Engineer: The target is a GatB/YqeY domain-containing protein from Bacillota, possibly just one domain of it, and the binder is a nanobody.

The target sequence is: MDIEKITGELERSGKADKLRELADSEDCRALGAMLDAATVAKAVASGDSSAIGGILRQVLSTEEGKRVAQKINEAMK

The starting nanobody is: QVQLQESGGGSVQAGGSLKLSCAASGRSLSDYVMGWFRQAPGQDREFVATILRGGVTFYADSVKGRFTISRDNAKNTGYLQMNSLKPEDTAVYYCAASRLLVTTRAENFDYWGQGTQVTVSS

Predicted starting complex, target first:
Amino acid sequence: MDIEKITGELERSGKADKLRELADSEDCRALGAMLDAATVAKAVASGDSSAIGGILRQVLSTEEGKRVAQKINEAMK
Amino acid sequence: QVQLQESGGGSVQAGGSLKLSCAASGRSLSDYVMGWFRQAPGQDREFVATILRGGVTFYADSVKGRFTISRDNAKNTGYLQMNSLKPEDTAVYYCAASRLLVTTRAENFDYWGQGTQVTVSS
């Protein structure tokens, strides 16, 4: 995944500020406290799509995760 | 709050199989990430496998393809199926539970069983 391309597209669309604000939110901090960053980073770095998908399902099962997903969806409109 | 008790350990020759069980009481295992760890004499405790609440699994590279973690929430019991056992698998095996959503590190598990010995002879 080309991070620089994705970041450029978000800045051009005007959505980067909204997403940065969400990243600092109480819900994102609560989600971070429920996740082992080393385990998540290993799954992402290895490109293990099954593990990444499973982690996302776990996050979306929480109220914090549902709120964050909804806010991302609204920001991307 | 959750109490964990392992069973199913024992002695087996290399190439054999064992199935460990982890019976939970006090609370439902469905509320936790469950994991298996092992400790050989003179070694640090080693991650073996974890299963997330949604069923996604992680394995140590040393056991991948040979071991399978699972659980049965109706019986409130977790399992570790161990196939193609090797002498280096000899250790005390512990089941553990965590309130996190995702982890493979022992320091993030709050609840531990007493351990069950697995011995694999050559």

Where do they meet?

Analyst: On a mostly helical surface of the target, running from Met34 through loop residues Leu35 and Asp36 to Thr39, alongside a stretch from Ala51 to Thr62. The nanobody's CDR3 lies along the first segment and reaches into the second, while CDR2 mainly faces the second. Numbering is sequential along each chain. All structures and outcomes here are computed predictions, not measurements.

Engineer: Call the best design so far the template, and compare each mutant with it. What does Arg105Thr do in CDR3?

Analyst: It is predicted to boost binding, and this mutant becomes the template. The arginine lay against target Asp36 and formed a salt bridge, whereas threonine offers a hydrogen bond. A short polar side chain may serve that aspartate with less loss of flexibility than a long one.

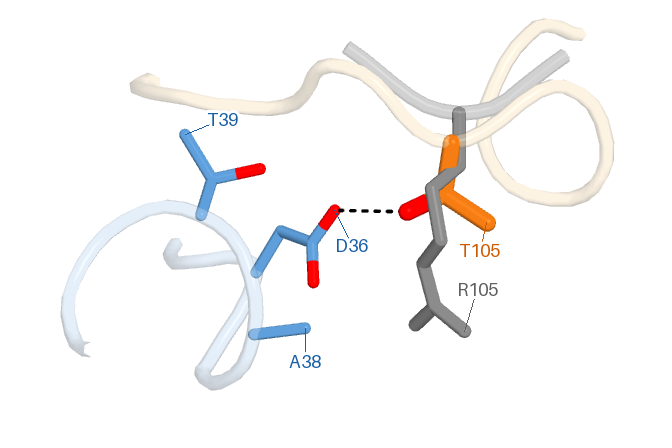
Arg105Thr near target Asp36, Ala38 and Thr39, with the old side chain gray, the new one orange and target residues blue. Throughout, dashed lines are the polar contacts of just the one model drawn; only those that persist from model to model count as bonds in the text.

Engineer: What about Leu52Ile in CDR2?

Analyst: The swap is predicted to be strongly advantageous, so it joins Thr105 in the template. Leucine rested on target Gln58, while isoleucine only grazes target Gly54, Ile55 and Gln58. The nanobody's Leu101 gains contact with Gln58, and its Val56 leaves target Gly54. The new branching may let neighbors settle better, but the contacts don't explain so large a gain.

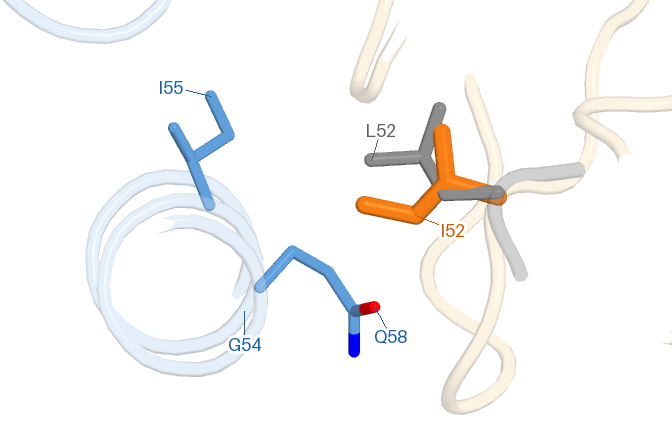
Leu52Ile beside target Gly54, Ile55 and Gln58.

Engineer: And Gly54Thr, in the nanobody's CDR2?

Analyst: That is predicted to be deleterious. The glycine hardly reached target Gln58. Threonine touches it, and also meets the target's own Gly54, hydrogen-bonding to its backbone, while the nanobody's Arg53 leans onto Gln58. Added contacts don't account for a loss, so perhaps the loop needs glycine's backbone freedom.

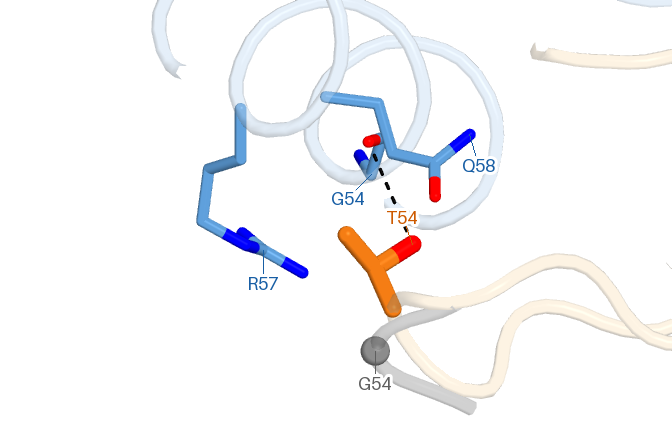
Nanobody Gly54Thr facing target Gly54, Arg57 and Gln58.

Engineer: How does Val102Thr fare in CDR3?

Analyst: It is predicted to diminish binding sharply. Valine nestles among target Leu35, Thr39 and Ile55, with a backbone-to-backbone hydrogen bond to Asp36. Threonine keeps that bond but loses Leu35. Elsewhere, the nanobody's Leu100 and Asn108 let go of Asp36, and Arg53 loses the backbone hydrogen bond to target Gln58 that it has in the template. A hydroxyl probably substitutes poorly for a methyl in this largely nonpolar pocket.

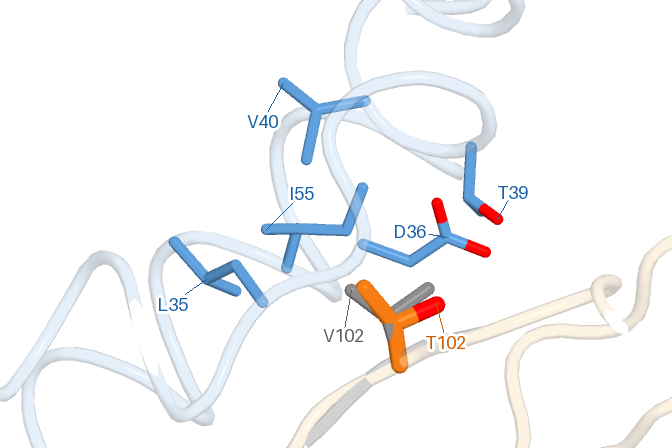
Val102Thr among target Leu35, Asp36, Thr39, Val40 and Ile55.

Engineer: What does Val102Ile do there?

Analyst: Isoleucine is predicted to be damaging. It retains valine's partners and backbone bond, but the nanobody's Phe58 slips off target Thr39, and Leu100 off target Asp36. That suggests a snug pocket, where even an extra carbon displaces the surroundings.

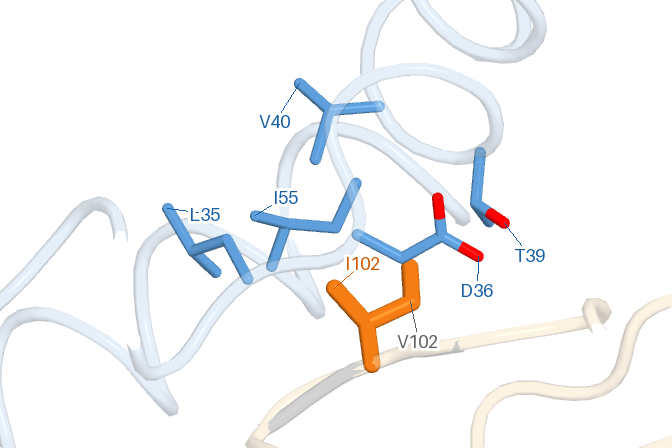
Val102Ile with target Leu35, Thr39 and Ile55.

Engineer: And Leu100Val, also in CDR3?

Analyst: The prediction is diminished binding. Leucine spans target Met34, Leu35 and Asp36, whereas valine reaches only Met34, and the nanobody's Asn108 loses its hydrogen bond to Asp36. A salt bridge appears between nanobody Asp61 and target Lys42 without making up the difference. Valine seems too short to cover this stretch.

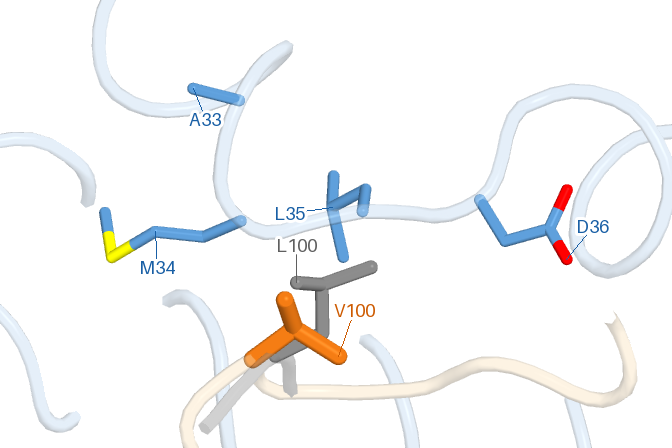
Leu100Val alongside target Ala33, Met34, Leu35 and Asp36.

Engineer: What happens with Val102Glu?

Analyst: This mutant is predicted to be deleterious. Glutamate preserves valine's contacts and adds contact with target Asp36, including a further hydrogen bond to its backbone, though the nanobody's Arg53 loses its backbone bond to target Gln58. Putting a charge among nonpolar residues, near an aspartate, probably costs more than the new bond returns.

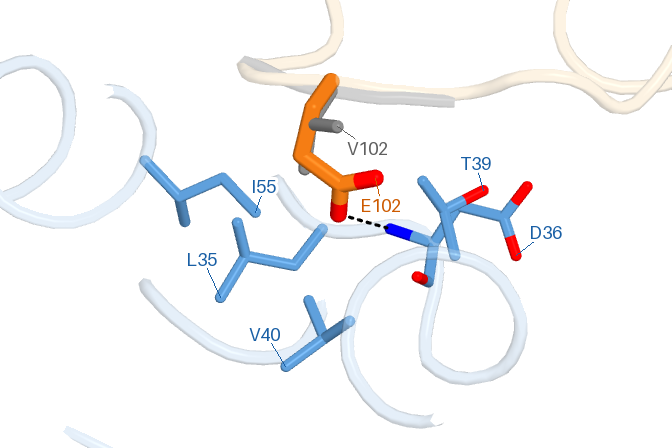
Val102Glu near target Leu35, Asp36, Thr39 and Ile55.

Engineer: How about Val56Arg in CDR2?

Analyst: Arginine is predicted to diminish binding. Valine sits against target Ala51. The longer side chain gives that up to touch and hydrogen-bond with target Ser50, and Arg53's backbone bond to target Gln58 again disappears. Nonpolar cover for Ala51 appears to be worth more than this polar contact.

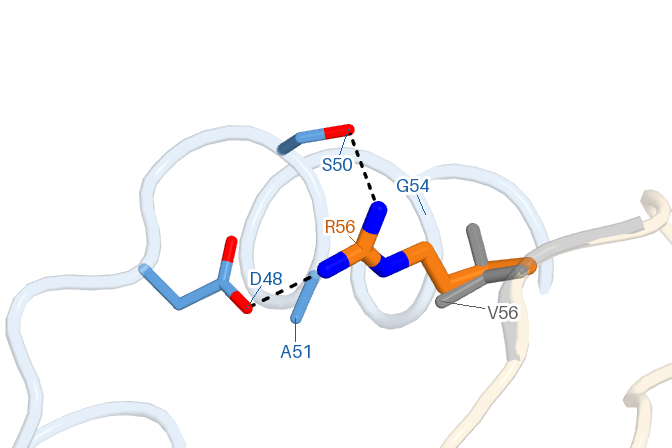
Val56Arg near target Asp48, Ser50, Ala51 and Gly54.

Engineer: What is the outcome for Val102Leu?

Analyst: It is predicted to be severely damaging. Leucine keeps the backbone bond and contacts with target Thr39 and Ile55, but trades Leu35 for Val40. The nanobody's Arg53 loses its backbone bond to target Gln58, Leu101 leaves that same residue, and Leu100 leaves target Asp36. Being hydrophobic is apparently not enough when the branch falls farther from the backbone.

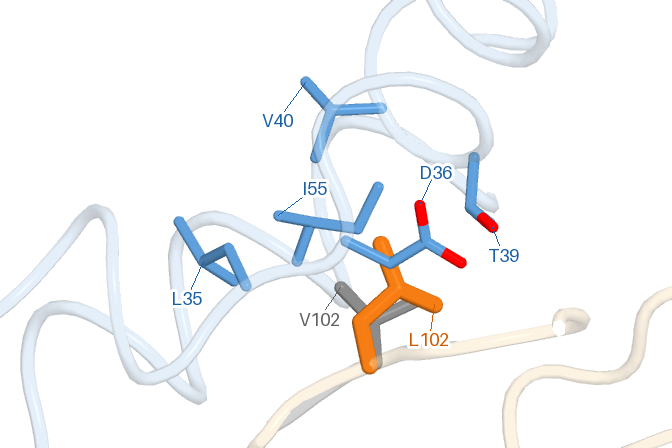
Val102Leu among target Leu35, Thr39, Val40 and Ile55.

Engineer: And Leu100Met?

Analyst: Methionine is predicted to be neutral, so the template keeps leucine. Both side chains lie across target Met34, Leu35 and Asp36. Taken with the valine result, this suggests that nonpolar reach matters more here than exact shape.

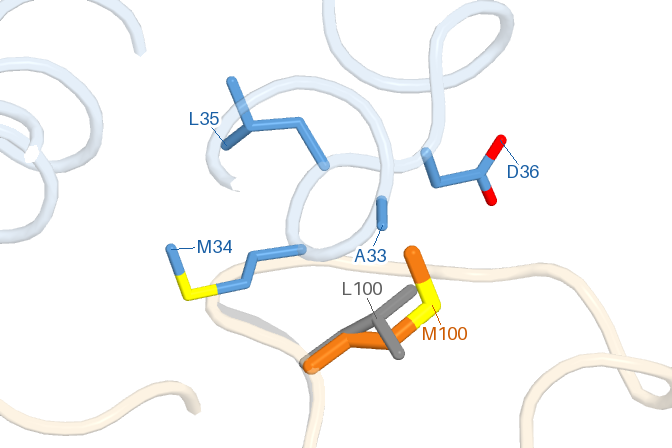
Leu100Met alongside target Met34, Leu35 and Asp36.

Engineer: What does Ser28Pro do in CDR1?

Analyst: It is predicted to be tolerated, with no real gain, and isn't carried forward. Neither serine nor proline makes lasting contact with the target, so restricting the backbone here seems to matter little to the interface.

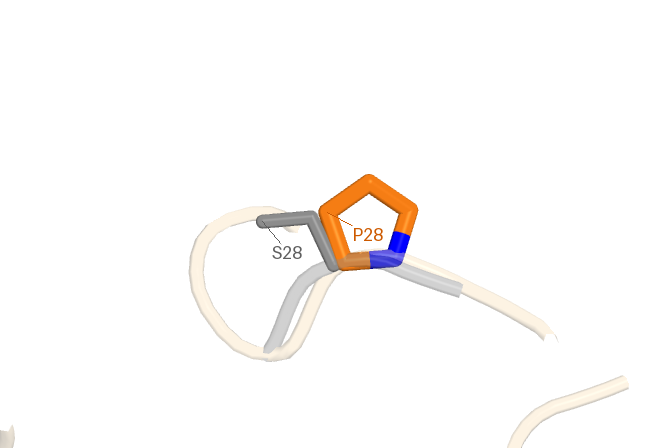
Ser28Pro, with no target residue close enough to be drawn.

Engineer: How does Leu101Asn behave in CDR3?

Analyst: A steep drop in binding is predicted. Leucine forms a backbone-to-backbone hydrogen bond with target Met34 and fits among Met34, Leu35, Gln58, Val59 and Thr62. With asparagine, no reliable bound arrangement emerges, so there are no new contacts to describe. A small amide is presumably a poor match for this mostly hydrophobic patch.

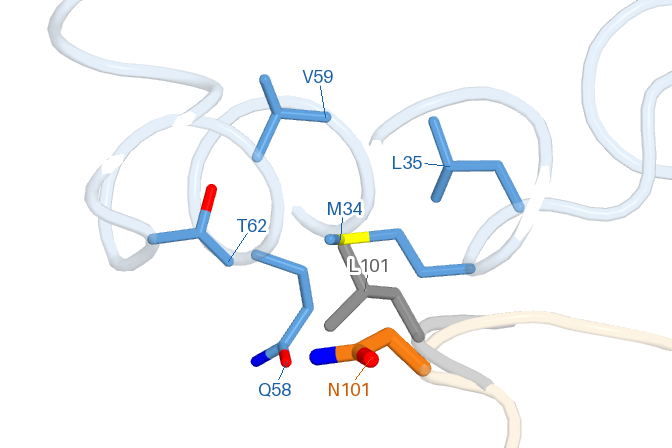
Leu101Asn with target Met34, Leu35, Gln58, Val59 and Thr62.

Engineer: What about Val56Ile?

Analyst: The predicted effect is neutral, and valine stays. Isoleucine holds on to target Ala51 and also reaches target Gly54. Unlike arginine, it preserves the nonpolar contact, which may be all this position needs.

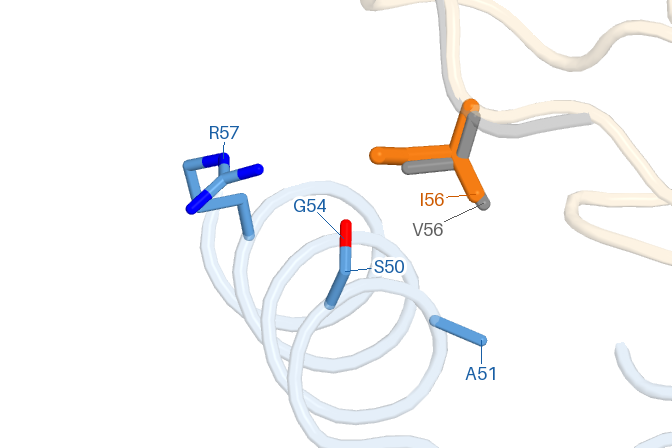
Val56Ile beside target Ser50, Ala51, Gly54 and Arg57.

Engineer: And Val102Phe?

Analyst: Phenylalanine is predicted to be highly deleterious. Where valine fitted between target Leu35, Thr39 and Ile55, this mutant can't be placed on the target with any confidence. The ring is probably too bulky for a pocket that already disfavors isoleucine.

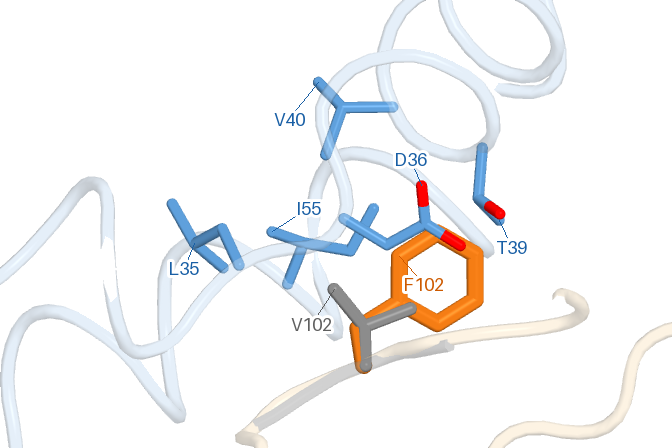
Val102Phe with target Leu35, Thr39, Val40 and Ile55.

Engineer: What does Thr104Leu do in CDR3?

Analyst: It is predicted to diminish binding greatly. Threonine hydrogen-bonds to target Thr39 through its side chain, and makes backbone hydrogen bonds to Asp36 and Thr39. Leucine rests against Thr39, but of those bonds keeps only the backbone link to that residue. The nanobody's Phe58 also loses target Thr39, and Val102 loses target Leu35. The small, hydroxyl-bearing side chain likely helps seat the loop.

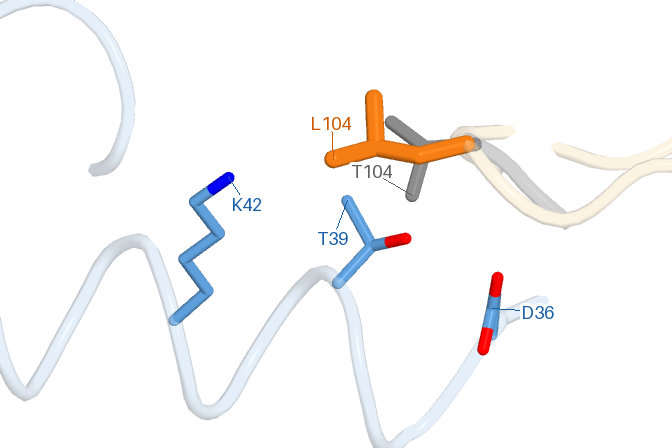
Thr104Leu near target Asp36, Thr39 and Lys42.

Engineer: How does Val102Asn compare?

Analyst: It is predicted to be very damaging. No dependable binding geometry emerges to compare with valine's fit against target Leu35, Thr39 and Ile55. Asparagine is both polar and differently branched, and either could be the trouble. Among the swaps here, the milder losses come with isoleucine and glutamate, which still touch Leu35.

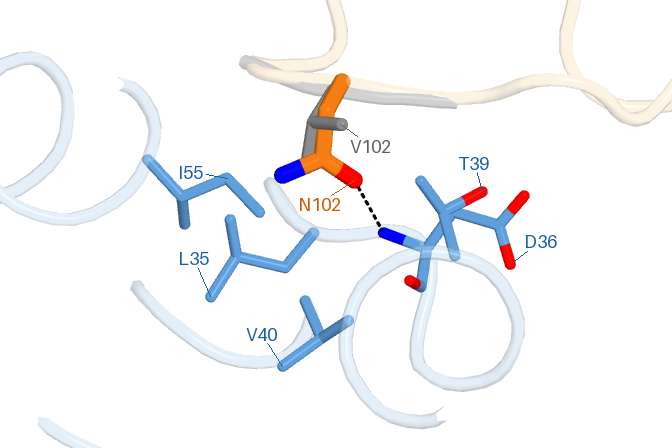
Val102Asn with target Leu35, Asp36, Thr39 and Ile55.

Engineer: What happens with Leu101Tyr?

Analyst: Tyrosine is predicted to be deleterious. It keeps the backbone bond to target Met34 and most of leucine's partners, and adds a hydrogen bond to target Glu64, but loses Val59. The nanobody's Val56 gains target Gly54, while Arg53 loses its backbone bond to target Gln58. The flat ring seems to cover the patch without filling it as leucine does.

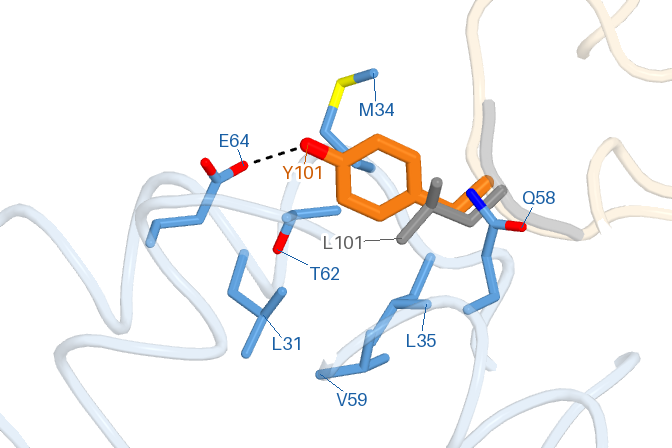
Leu101Tyr among target Met34, Leu35, Gln58, Val59, Thr62 and Glu64.

Engineer: And Leu101Thr?

Analyst: This swap is predicted to be severely damaging. As with asparagine, the mutant has no trustworthy placement on the target. Threonine is probably too short and polar to bridge from target Met34 and Leu35 to Val59 as leucine does, which would also explain why the larger tyrosine costs less.

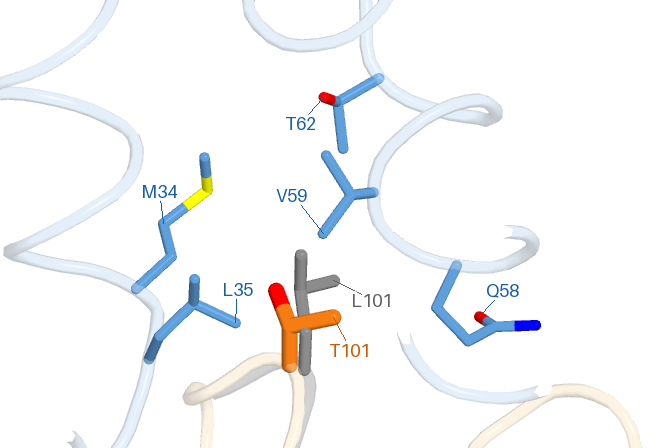
Leu101Thr with target Met34, Leu35, Gln58, Val59 and Thr62.

Engineer: What does Thr105Glu do?

Analyst: Glutamate is predicted to diminish binding. Threonine's hydrogen bond to target Asp36 gives way to a negative charge close to that aspartate. The nanobody's Asn108 loses its own bond to Asp36, and Arg53 its backbone bond to target Gln58. Charge repulsion is the likely cause.

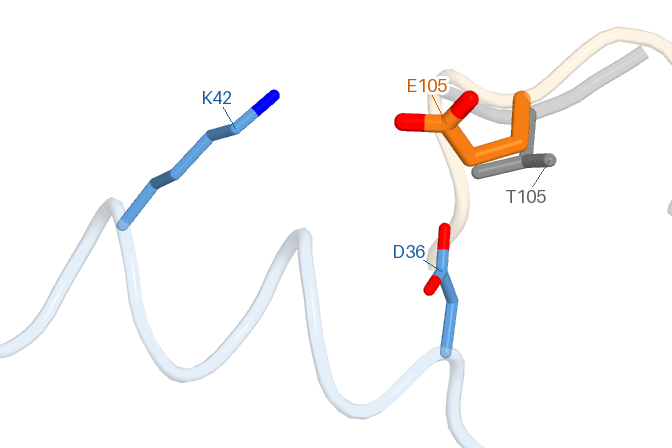
Thr105Glu near target Asp36 and Lys42.

Engineer: Which design comes out best overall?

Analyst: Leu52Ile + Arg105Thr, which is predicted to bind far better than the starting nanobody, although its modelled interface is only moderately certain.

Its sequence is: QVQLQESGGGSVQAGGSLKLSCAASGRSLSDYVMGWFRQAPGQDREFVATIIRGGVTFYADSVKGRFTISRDNAKNTGYLQMNSLKPEDTAVYYCAASRLLVTTTAENFDYWGQGTQVTVSS

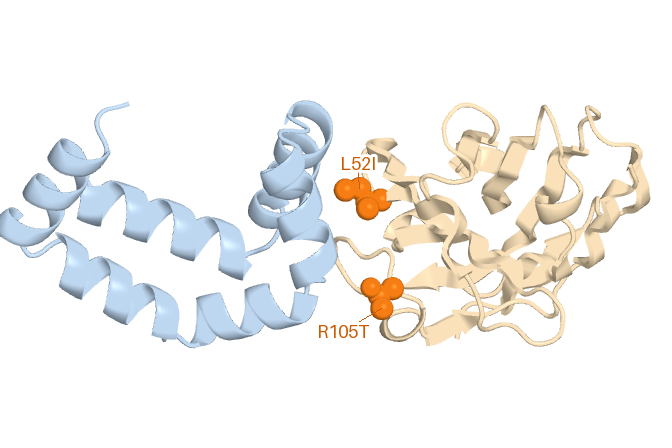
The whole final complex, with the target pale blue, the binder pale orange and the side chains changed by Leu52Ile + Arg105Thr as orange spheres.

Engineer: So what does this target want from a binder?

Analyst: The predictions favor a CDR3 that pairs its backbone with target Met34 and Asp36 and fits the neighboring nonpolar surface closely. In the nanobody, that means leucine at 101, reaching target Val59, and valine at 102, between target Leu35, Thr39 and Ile55. Position 100 takes a nonpolar side chain with reach, either leucine or methionine. Polar residues complete the loop: Thr104 bonds to target Thr39, while Thr103, Thr105 and Asn108 bond to target Asp36.

Around CDR2, the predictions favor isoleucine at 52, glycine at 54 and valine or isoleucine at 56. The nanobody's Arg53 bonds to target Gln58 and its Phe58 covers target Thr39, Ala51 and Ile55, though neither was varied.

They disfavor small polar residues or a tyrosine ring at 101, every tested replacement of Val102, shortening 100 to valine, leucine at 104, arginine at 56 and a negative charge beside target Asp36. On this surface, an extra hydrogen bond is not predicted to make up for a poorer fit.